# Mutating a minibinder against a Gloeocapsa DUF218 protein

The target is a DUF218 domain-containing protein from an unclassified Gloeocapsa.

Target sequence, possibly a single domain: MGIIPIRLIITLKTVPQPQAILILGGNVERIQQGIEFAKTHPDLDIWISCRPNACRYLKPFVNQERVYYDYCATDTLSNFICTLQPFLDQKIRYVYLLTSDYHLPRSSAIATIIFGSHGIAVEPISLPSDQSTSESWLLILRDSLRSLVWLIFKSSNK

Starting binder sequence: HLPPDLRRLLAIFLNFFTGPPEDQPAIREEMLEYAAENGELGEPGRRARAADPDDPNYFDQMDRAEQELLDAMFRMMMRMLRRWMRANGLPPL

This is the structural model for those sequences.
Amino acid sequence: MGIIPIRLIITLKTVPQPQAILILGGNVERIQQGIEFAKTHPDLDIWISCRPNACRYLKPFVNQERVYYDYCATDTLSNFICTLQPFLDQKIRYVYLLTSDYHLPRSSAIATIIFGSHGIAVEPISLPSDQSTSESWLLILRDSLRSLVWLIFKSSNK
Amino acid sequence: HLPPDLRRLLAIFLNFFTGPPEDQPAIREEMLEYAAENGELGEPGRRARAADPDDPNYFDQMDRAEQELLDAMFRMMMRMLRRWMRANGLPPL
């Protein structure tokens, strides 16, 4: 179970460059900035994890064959649960992770646990925001613990 | 051996950390009920209730509201725990 660092080292040796872009679409600004980042990587598929009304807002401005909308998520943890199996199915093992600067520590912790336990590495990309303070350490702890619990129950159920 | 108010708050807090995703709406409602009963949580509780599900930024609003409420409830829990420890002759945390 403590094999996450070993698996990630193996992944990064075999896939040295990210293969896709994952945008955590918790607000409209993140999605807009993530699309701008994606323009500098025209070869990569773009996955946007969002609520339908947030991404519907942007659909008229983003009409690209390489964009995948994932509406499954209801919170930060489920962003990674919902995209995990699609990434495994498409053999995506290294992704750019795009979110706001204040949200990145929590998102990275969850990604390390959920994606890292399945050999998927992330390259964190900090999107600038007007918020000057990081998220509460209590939220980071909560979601780290919830991620570990989810792994245990997933292992029991499958 | 713990006061009922402290036991209730600790249980809410523990469920928040370990509760499965399907239980989160009920856990959130219990937190908001607790906030309504406790005046110093009134402002964070009102902000948590103000998040609009139709807003495209809803998840970010929810994250901020949950953060504020969680921080306030943690401070309240620690005050109640320290008070209980002093009453029972234990060294404070």

Every structure and binding effect here, however believable, is computed rather than measured.

## Design 1: Asp60Glu and Gln67Glu

With Asp60Glu and Gln67Glu, both in the binder's fourth helix, predicted affinity rises over the starting design. Glu60 keeps aspartate's salt bridge to the target's Arg30 and hydrogen bonds to its Gly26 and Tyr102, while the longer side chain rests against Tyr102 instead of target Asn27. Glu67, like glutamine, lies along the target's Glu135 and Ser136 and hydrogen-bonds to the Ser136 backbone, but also reaches target Leu139. Either mutation could be responsible, and both carry forward as the reference.

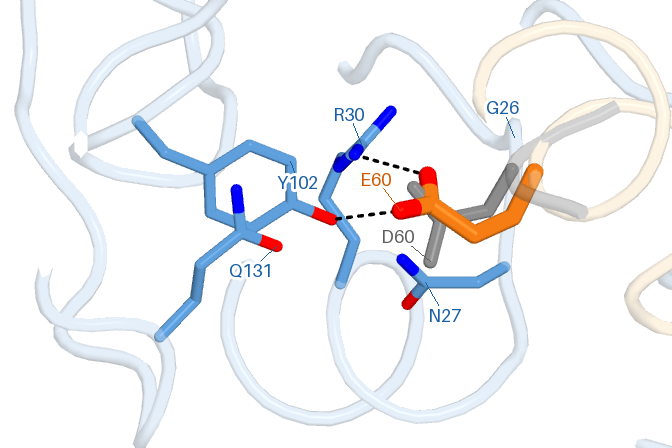
Asp60Glu near the target's Gly26, Arg30 and Tyr102, with the old side chain gray, the new one orange and target residues blue. Here and below, any dashes link polar atoms that lie close in one sampled model; the discussion ignores those that don't recur across predictions.

## Design 2: Phe17Glu and Asn57Ser

Phe17Glu and Asn57Ser make the design far less likely to bind, by the model, which finds no reliable placement for it. In the reference, Phe17 in the binder's first helix rests on the target's Leu141, Arg142 and Leu145, while binder loop residue Asn57 hydrogen-bonds to the backbone of target Val28. A carboxylate probably suits those leucines poorly, and serine may be too short to keep the bond.

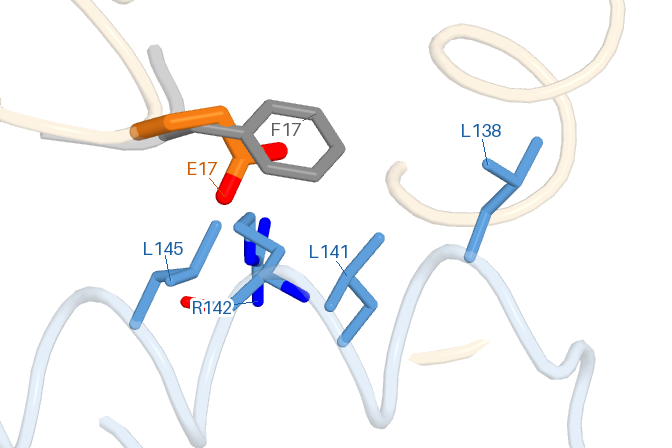
Phe17Glu, laid onto the earlier design's pose, beside the target's Leu141, Arg142 and Leu145.

## Design 3: Phe59Gln and Leu70Phe

The fourth-helix pair Phe59Gln and Leu70Phe comes out behind in the prediction. Phe59 nestles among the target's Gly26, Arg51, Ala73 and Thr74; glutamine hydrogen-bonds to the Thr74 backbone but gives up Arg51 and Ala73. Leu70 spans the target's Leu138 and Leu139, whereas phenylalanine meets only Leu138. The new bond seemingly cannot repay the lost packing.

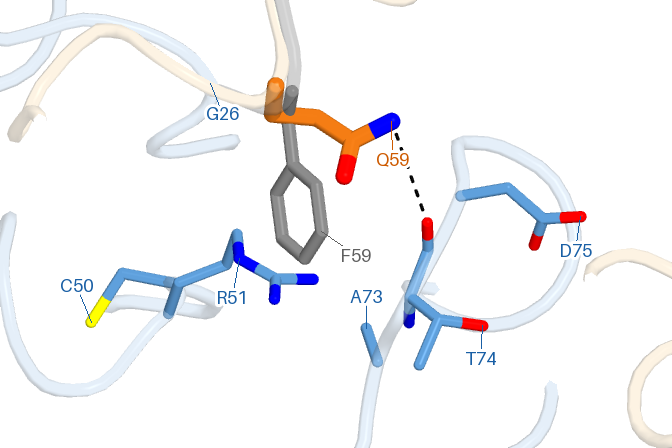
Phe59Gln among the target's Gly26, Arg51, Ala73 and Thr74.

## Design 4: Tyr58Asp and Glu67Tyr

Predicted affinity falls with Tyr58Asp and Glu67Tyr, and the binder shifts on the target. Asp58, early in the fourth helix, exchanges tyrosine's contact with target Arg51 for a salt bridge to target Arg30. Tyr67 hydrogen-bonds to the target's Glu135 instead of its Ser136 backbone. Meanwhile binder Phe17 leaves target Leu145, so the new interactions may come at the expense of the overall fit.

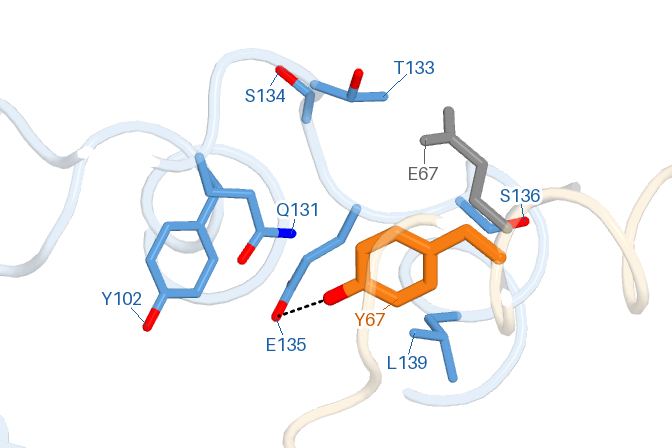
Glu67Tyr near the target's Ser134, Glu135 and Ser136, with the old binder laid onto the new pose.

## Design 5: Phe59Pro and Glu67Gln

A binder carrying Phe59Pro and Glu67Gln is predicted to bind more weakly. Proline still touches the target's Gly26 and Arg51 but falls short of its Ala73 and Thr74, and the neighboring binder Glu60 loses its salt bridge to target Arg30. Gln67 makes the same contacts as glutamate here, which suggests that proline is the costlier change.

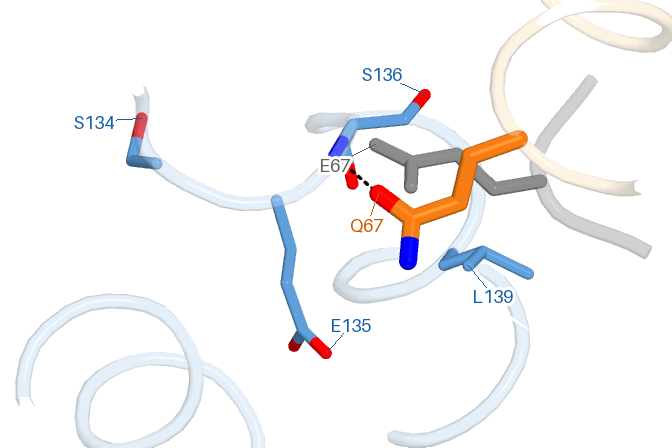
Glu67Gln beside the target's Glu135, Ser136 and Leu139.

## Design 6: Phe59Met and Glu67Phe

Phe59Met with Glu67Phe comes out far behind in the prediction. The modelled complex is too uncertain to read contacts from. Flexible methionine may fill the space by the target's Ala73 less well than a flat ring, and phenylalanine has no side-chain group to hydrogen-bond with target Ser136.

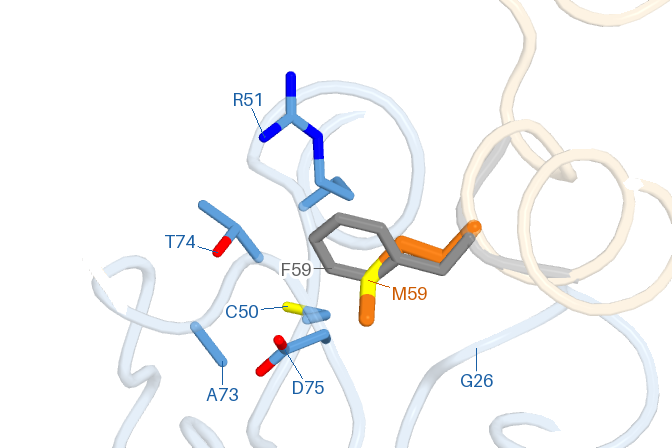
Phe59Met with the target's Gly26, Arg51, Ala73 and Thr74.

## Design 7: Phe16Gln and Glu67Tyr

Combining Phe16Gln with Glu67Tyr makes predicted affinity fall sharply. Gln16, in the first helix, still lies against the target's Arg142 but lacks the backbone hydrogen bond that Phe16 makes to target Arg146. Tyr67 now touches only target Ser136, with no hydrogen bond, and binder Glu60 loses its salt bridge. Tyrosine sits differently than in design 4, but both times the bond to the Ser136 backbone disappears.

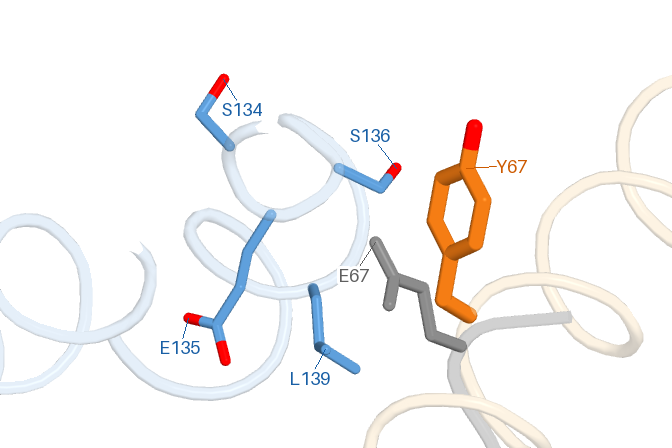
Glu67Tyr alongside the target's Glu135, Ser136 and Leu139.

## Design 8: Tyr58Asn and Phe74Leu

After Tyr58Asn and Phe74Leu, the design is much less likely to bind, by the model, and has no dependable docked structure. In the reference, these fourth-helix rings cover separate patches: Tyr58 the target's Arg51, and Phe74 the target's Trp137 and Leu138. Smaller side chains plausibly leave both patches underfilled.

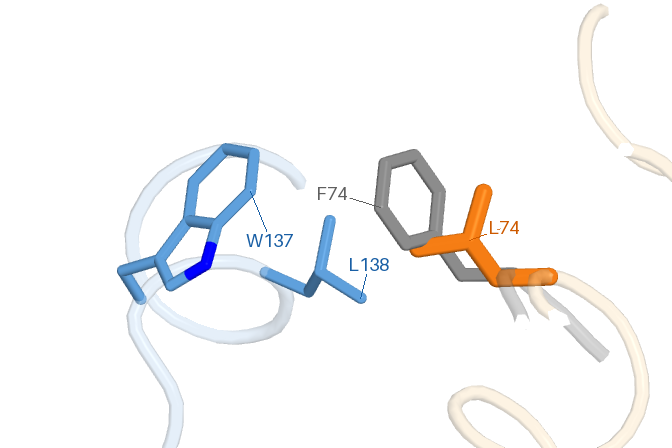
Phe74Leu next to the target's Trp137 and Leu138.

## Design 9: Phe17Leu and Tyr58Met

Much weaker binding is predicted for Phe17Leu and Tyr58Met. Leu17 retains the target's Leu141 and Arg142 but misses its Leu145, while Met58 only grazes target Arg51. Binder Pro53 also loses its backbone hydrogen bond to that arginine. Since a flat ring packs well against arginine, losing the tyrosine may loosen this whole corner.

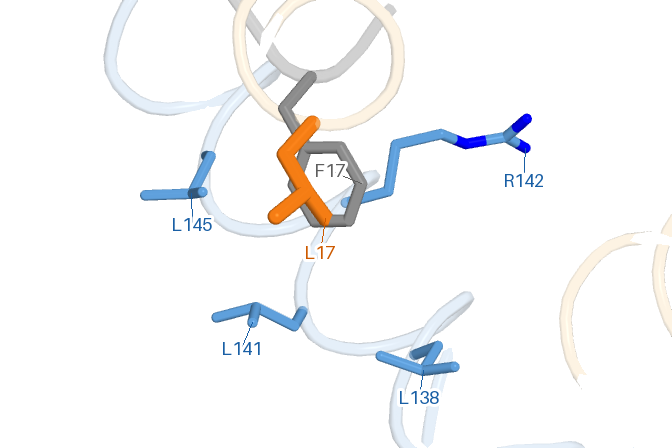
Phe17Leu facing the target's Leu141, Arg142 and Leu145.

## Design 10: Asn57Glu and Glu67Leu

Asn57Glu and Glu67Leu put the design far behind in the prediction, with its position on the target unresolved. Glutamate is longer than asparagine and lacks its hydrogen-bond donor, which may break the link to the backbone of target Val28. Leucine's side chain cannot reproduce the bond to target Ser136.

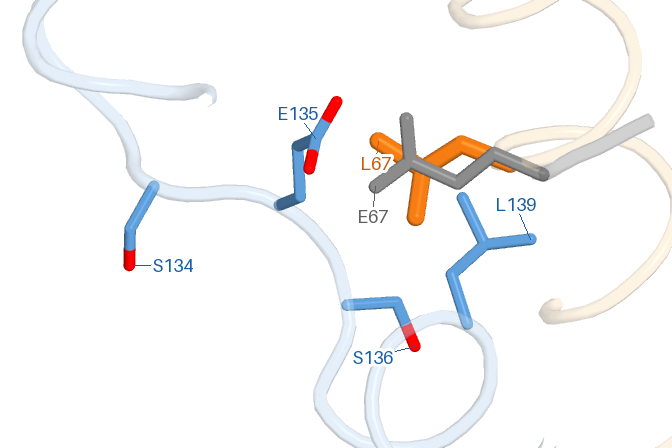
Glu67Leu near the target's Glu135, Ser136 and Leu139.

## Design 11: Phe17Trp and Leu70Ile

With Phe17Trp and Leu70Ile, the design is predicted to bind more weakly. Tryptophan, for all its bulk, reaches the same target residues as phenylalanine. Ile70 keeps the target's Leu138 but trades its Leu139 for Arg142, perhaps because isoleucine branches closer to the backbone. Farther away, binder Glu60 loses its salt bridge and binder Phe74 parts from target Trp137.

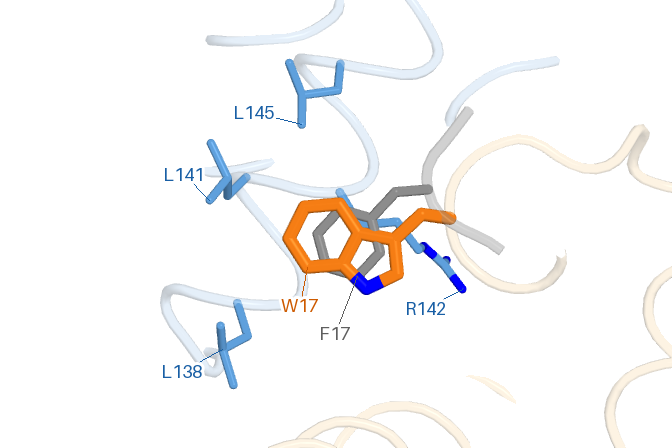
Phe17Trp beside the target's Leu141, Arg142 and Leu145.

## Design 12: Phe17Met and Leu70Tyr

Phe17Met and Leu70Tyr together lower predicted affinity. Met17 preserves the contacts with the target's Leu141, Arg142 and Leu145. Tyr70, like isoleucine, swaps target Leu139 for Arg142, and binder Glu60 again loses its salt bridge. Phenylalanine, isoleucine and tyrosine at binder position 70 all miss Leu139, suggesting that leucine's shape matters there.

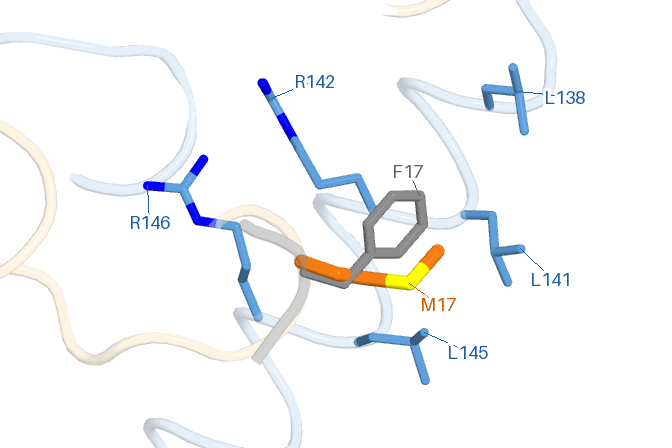
Phe17Met among the target's Leu141, Arg142, Leu145 and Arg146.

## Design 13: Phe17Leu and Glu67Ile

By the model, Phe17Leu plus Glu67Ile is far less likely to bind, and no trustworthy arrangement emerges. Leucine may miss the target's Leu145, as in design 9. Isoleucine puts a purely nonpolar side chain where glutamate meets the backbone of target Ser136, which could leave that polar group without a partner.

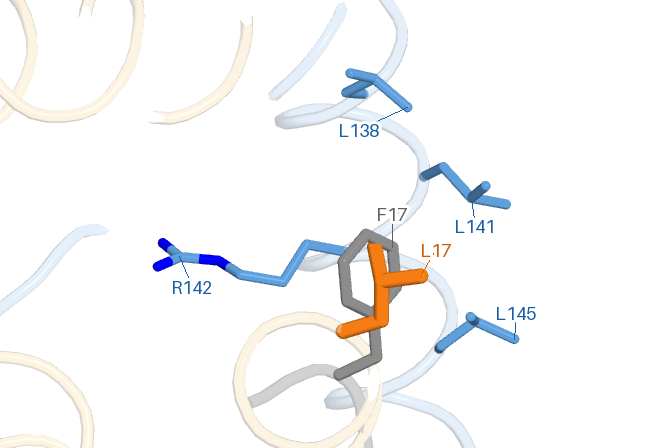
Phe17Leu with the target's Leu138, Leu141, Arg142 and Leu145.

## Design 14: Glu60Ala and Glu67Lys

Predicted affinity falls steeply with Glu60Ala and Glu67Lys. The binder cannot be placed with confidence, so any explanation rests on the reference. Alanine removes the carboxylate that engages the target's Arg30 and Tyr102, and lysine reverses the charge beside target Ser136. Losing both acids is probably costly against such an arginine-rich surface.

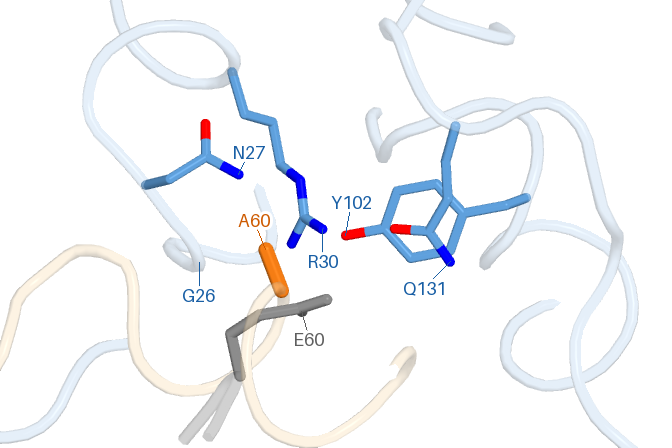
Glu60Ala near the target's Gly26, Arg30 and Tyr102.

## Design 15: Phe17Met and Glu60Asp

With Phe17Met and Glu60Asp, the design is predicted to bind much more tightly, and it becomes the reference. Met17 lies against the target's Leu141 and Arg142, while the adjacent binder Thr18 takes over target Leu145. Asp60, a return to the starting residue, stops packing against target Tyr102 but keeps its hydrogen bonds and salt bridge. Binder Arg64 loses a hydrogen bond to target Gln131 and settles against target Glu135, close to the like-charged Arg106 of the target.

These modest shifts do not readily explain so large a gain, and neither mutation is isolated. Met17 also appears in design 12, so the accompanying residues seem to matter.

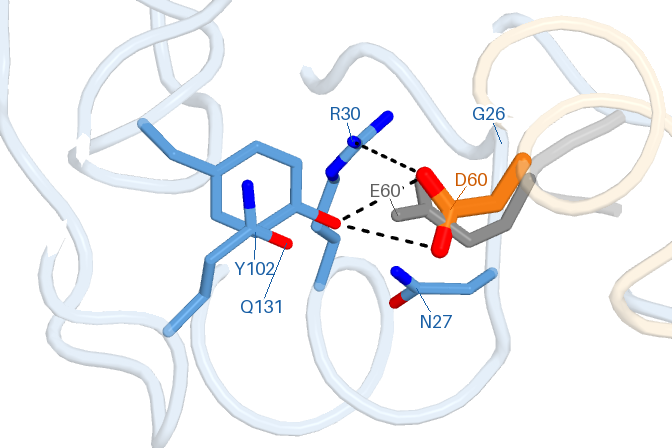
Glu60Asp beside the target's Gly26, Asn27, Arg30 and Tyr102.

## Design 16: Asp54Gln and Glu67Arg

Against the new reference, Asp54Gln and Glu67Arg come out far behind in the prediction. Gln54, in the binder's loop, keeps the backbone hydrogen bond to target Asn53 and adds a side-chain bond. Arg67 touches only the target's Leu139, abandoning its Glu135 and Ser136. That loss looks the likelier cause, even though arginine might be expected to pair with Glu135.

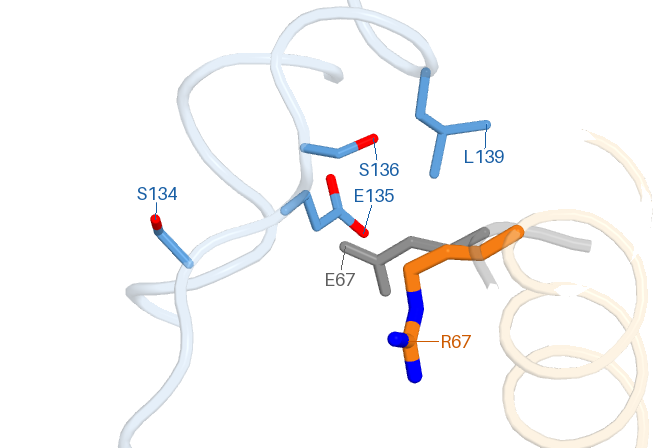
Glu67Arg by the target's Glu135, Ser136 and Leu139.

## Design 17: Met17Gly and Thr18Leu

The first-helix mutations Met17Gly and Thr18Leu bring a large fall in predicted affinity. Glycine loses the target's Leu141 and merely brushes its Arg142 and Arg146, while Leu18 meets target Leu145 as threonine does. Glycine probably leaves a gap and may also destabilize the helix.

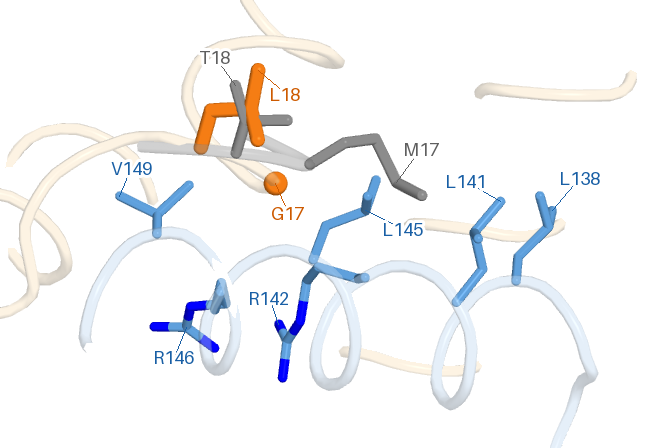
Met17Gly and Thr18Leu opposite the target's Leu141, Arg142, Leu145 and Arg146.

## Design 18: Asn57Tyr and Asp63Phe

Asn57Tyr and Asp63Phe yield a design predicted to bind far more weakly. Tyr57 stays against the target's Asn27 but loses the hydrogen bond to its Val28 backbone. Phe63, in the fourth helix, replaces a salt bridge to the target's Arg106 with packing against its Asp75 and His103. Aromatic bulk appears a poor substitute for these polar interactions.

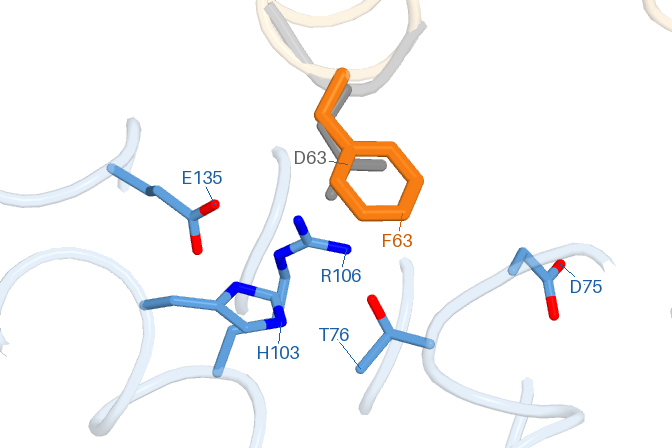
Asp63Phe among the target's Asp75, His103 and Arg106.

## The final design: Phe17Met and Gln67Glu

Design 15 is the best overall, with a confidently modelled interface and a predicted affinity far above the start. Because position 60 returns to aspartate, its only net mutations are Phe17Met and Gln67Glu.

Final binder sequence: HLPPDLRRLLAIFLNFMTGPPEDQPAIREEMLEYAAENGELGEPGRRARAADPDDPNYFDQMDRAEEELLDAMFRMMMRMLRRWMRANGLPPL

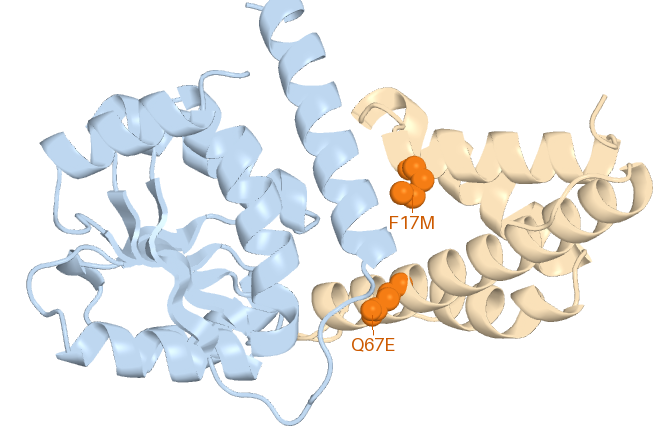
The final complex, with the target pale blue, the binder pale orange and the side chains changed by Phe17Met and Gln67Glu as orange spheres.

## What this target wants from a binder

The mutations come in pairs, so preferences at single positions are inferences. The predictions favor an acidic fourth helix, with binder Asp60, Asp63 and Glu66 pairing with the target's Arg30, Arg106 and Arg142, respectively. Glutamate also serves at position 60, and position 66 is untested. They also favor polar side chains that reach the target's backbone: binder Asn57 at target Val28, and binder Glu67 at target Ser136, where glutamine can make the same bond.

Around these, the predictions favor closely fitted packing. Binder Tyr58 and Phe59 supply rings near target Arg51, binder Leu70 spans the target's Leu138 and Leu139, and binder Phe74 covers target Trp137. In the first helix, binder Phe16 and a methionine or phenylalanine at position 17 cover the patch around the target's Leu141 and Arg142.

The changes to avoid, by the model, are aromatic, aliphatic or positive side chains at binder position 67, loss of the acids at 60 and 63 or the rings at 58 and 59, replacement of Asn57 or Leu70, and glycine, glutamate or leucine at 17.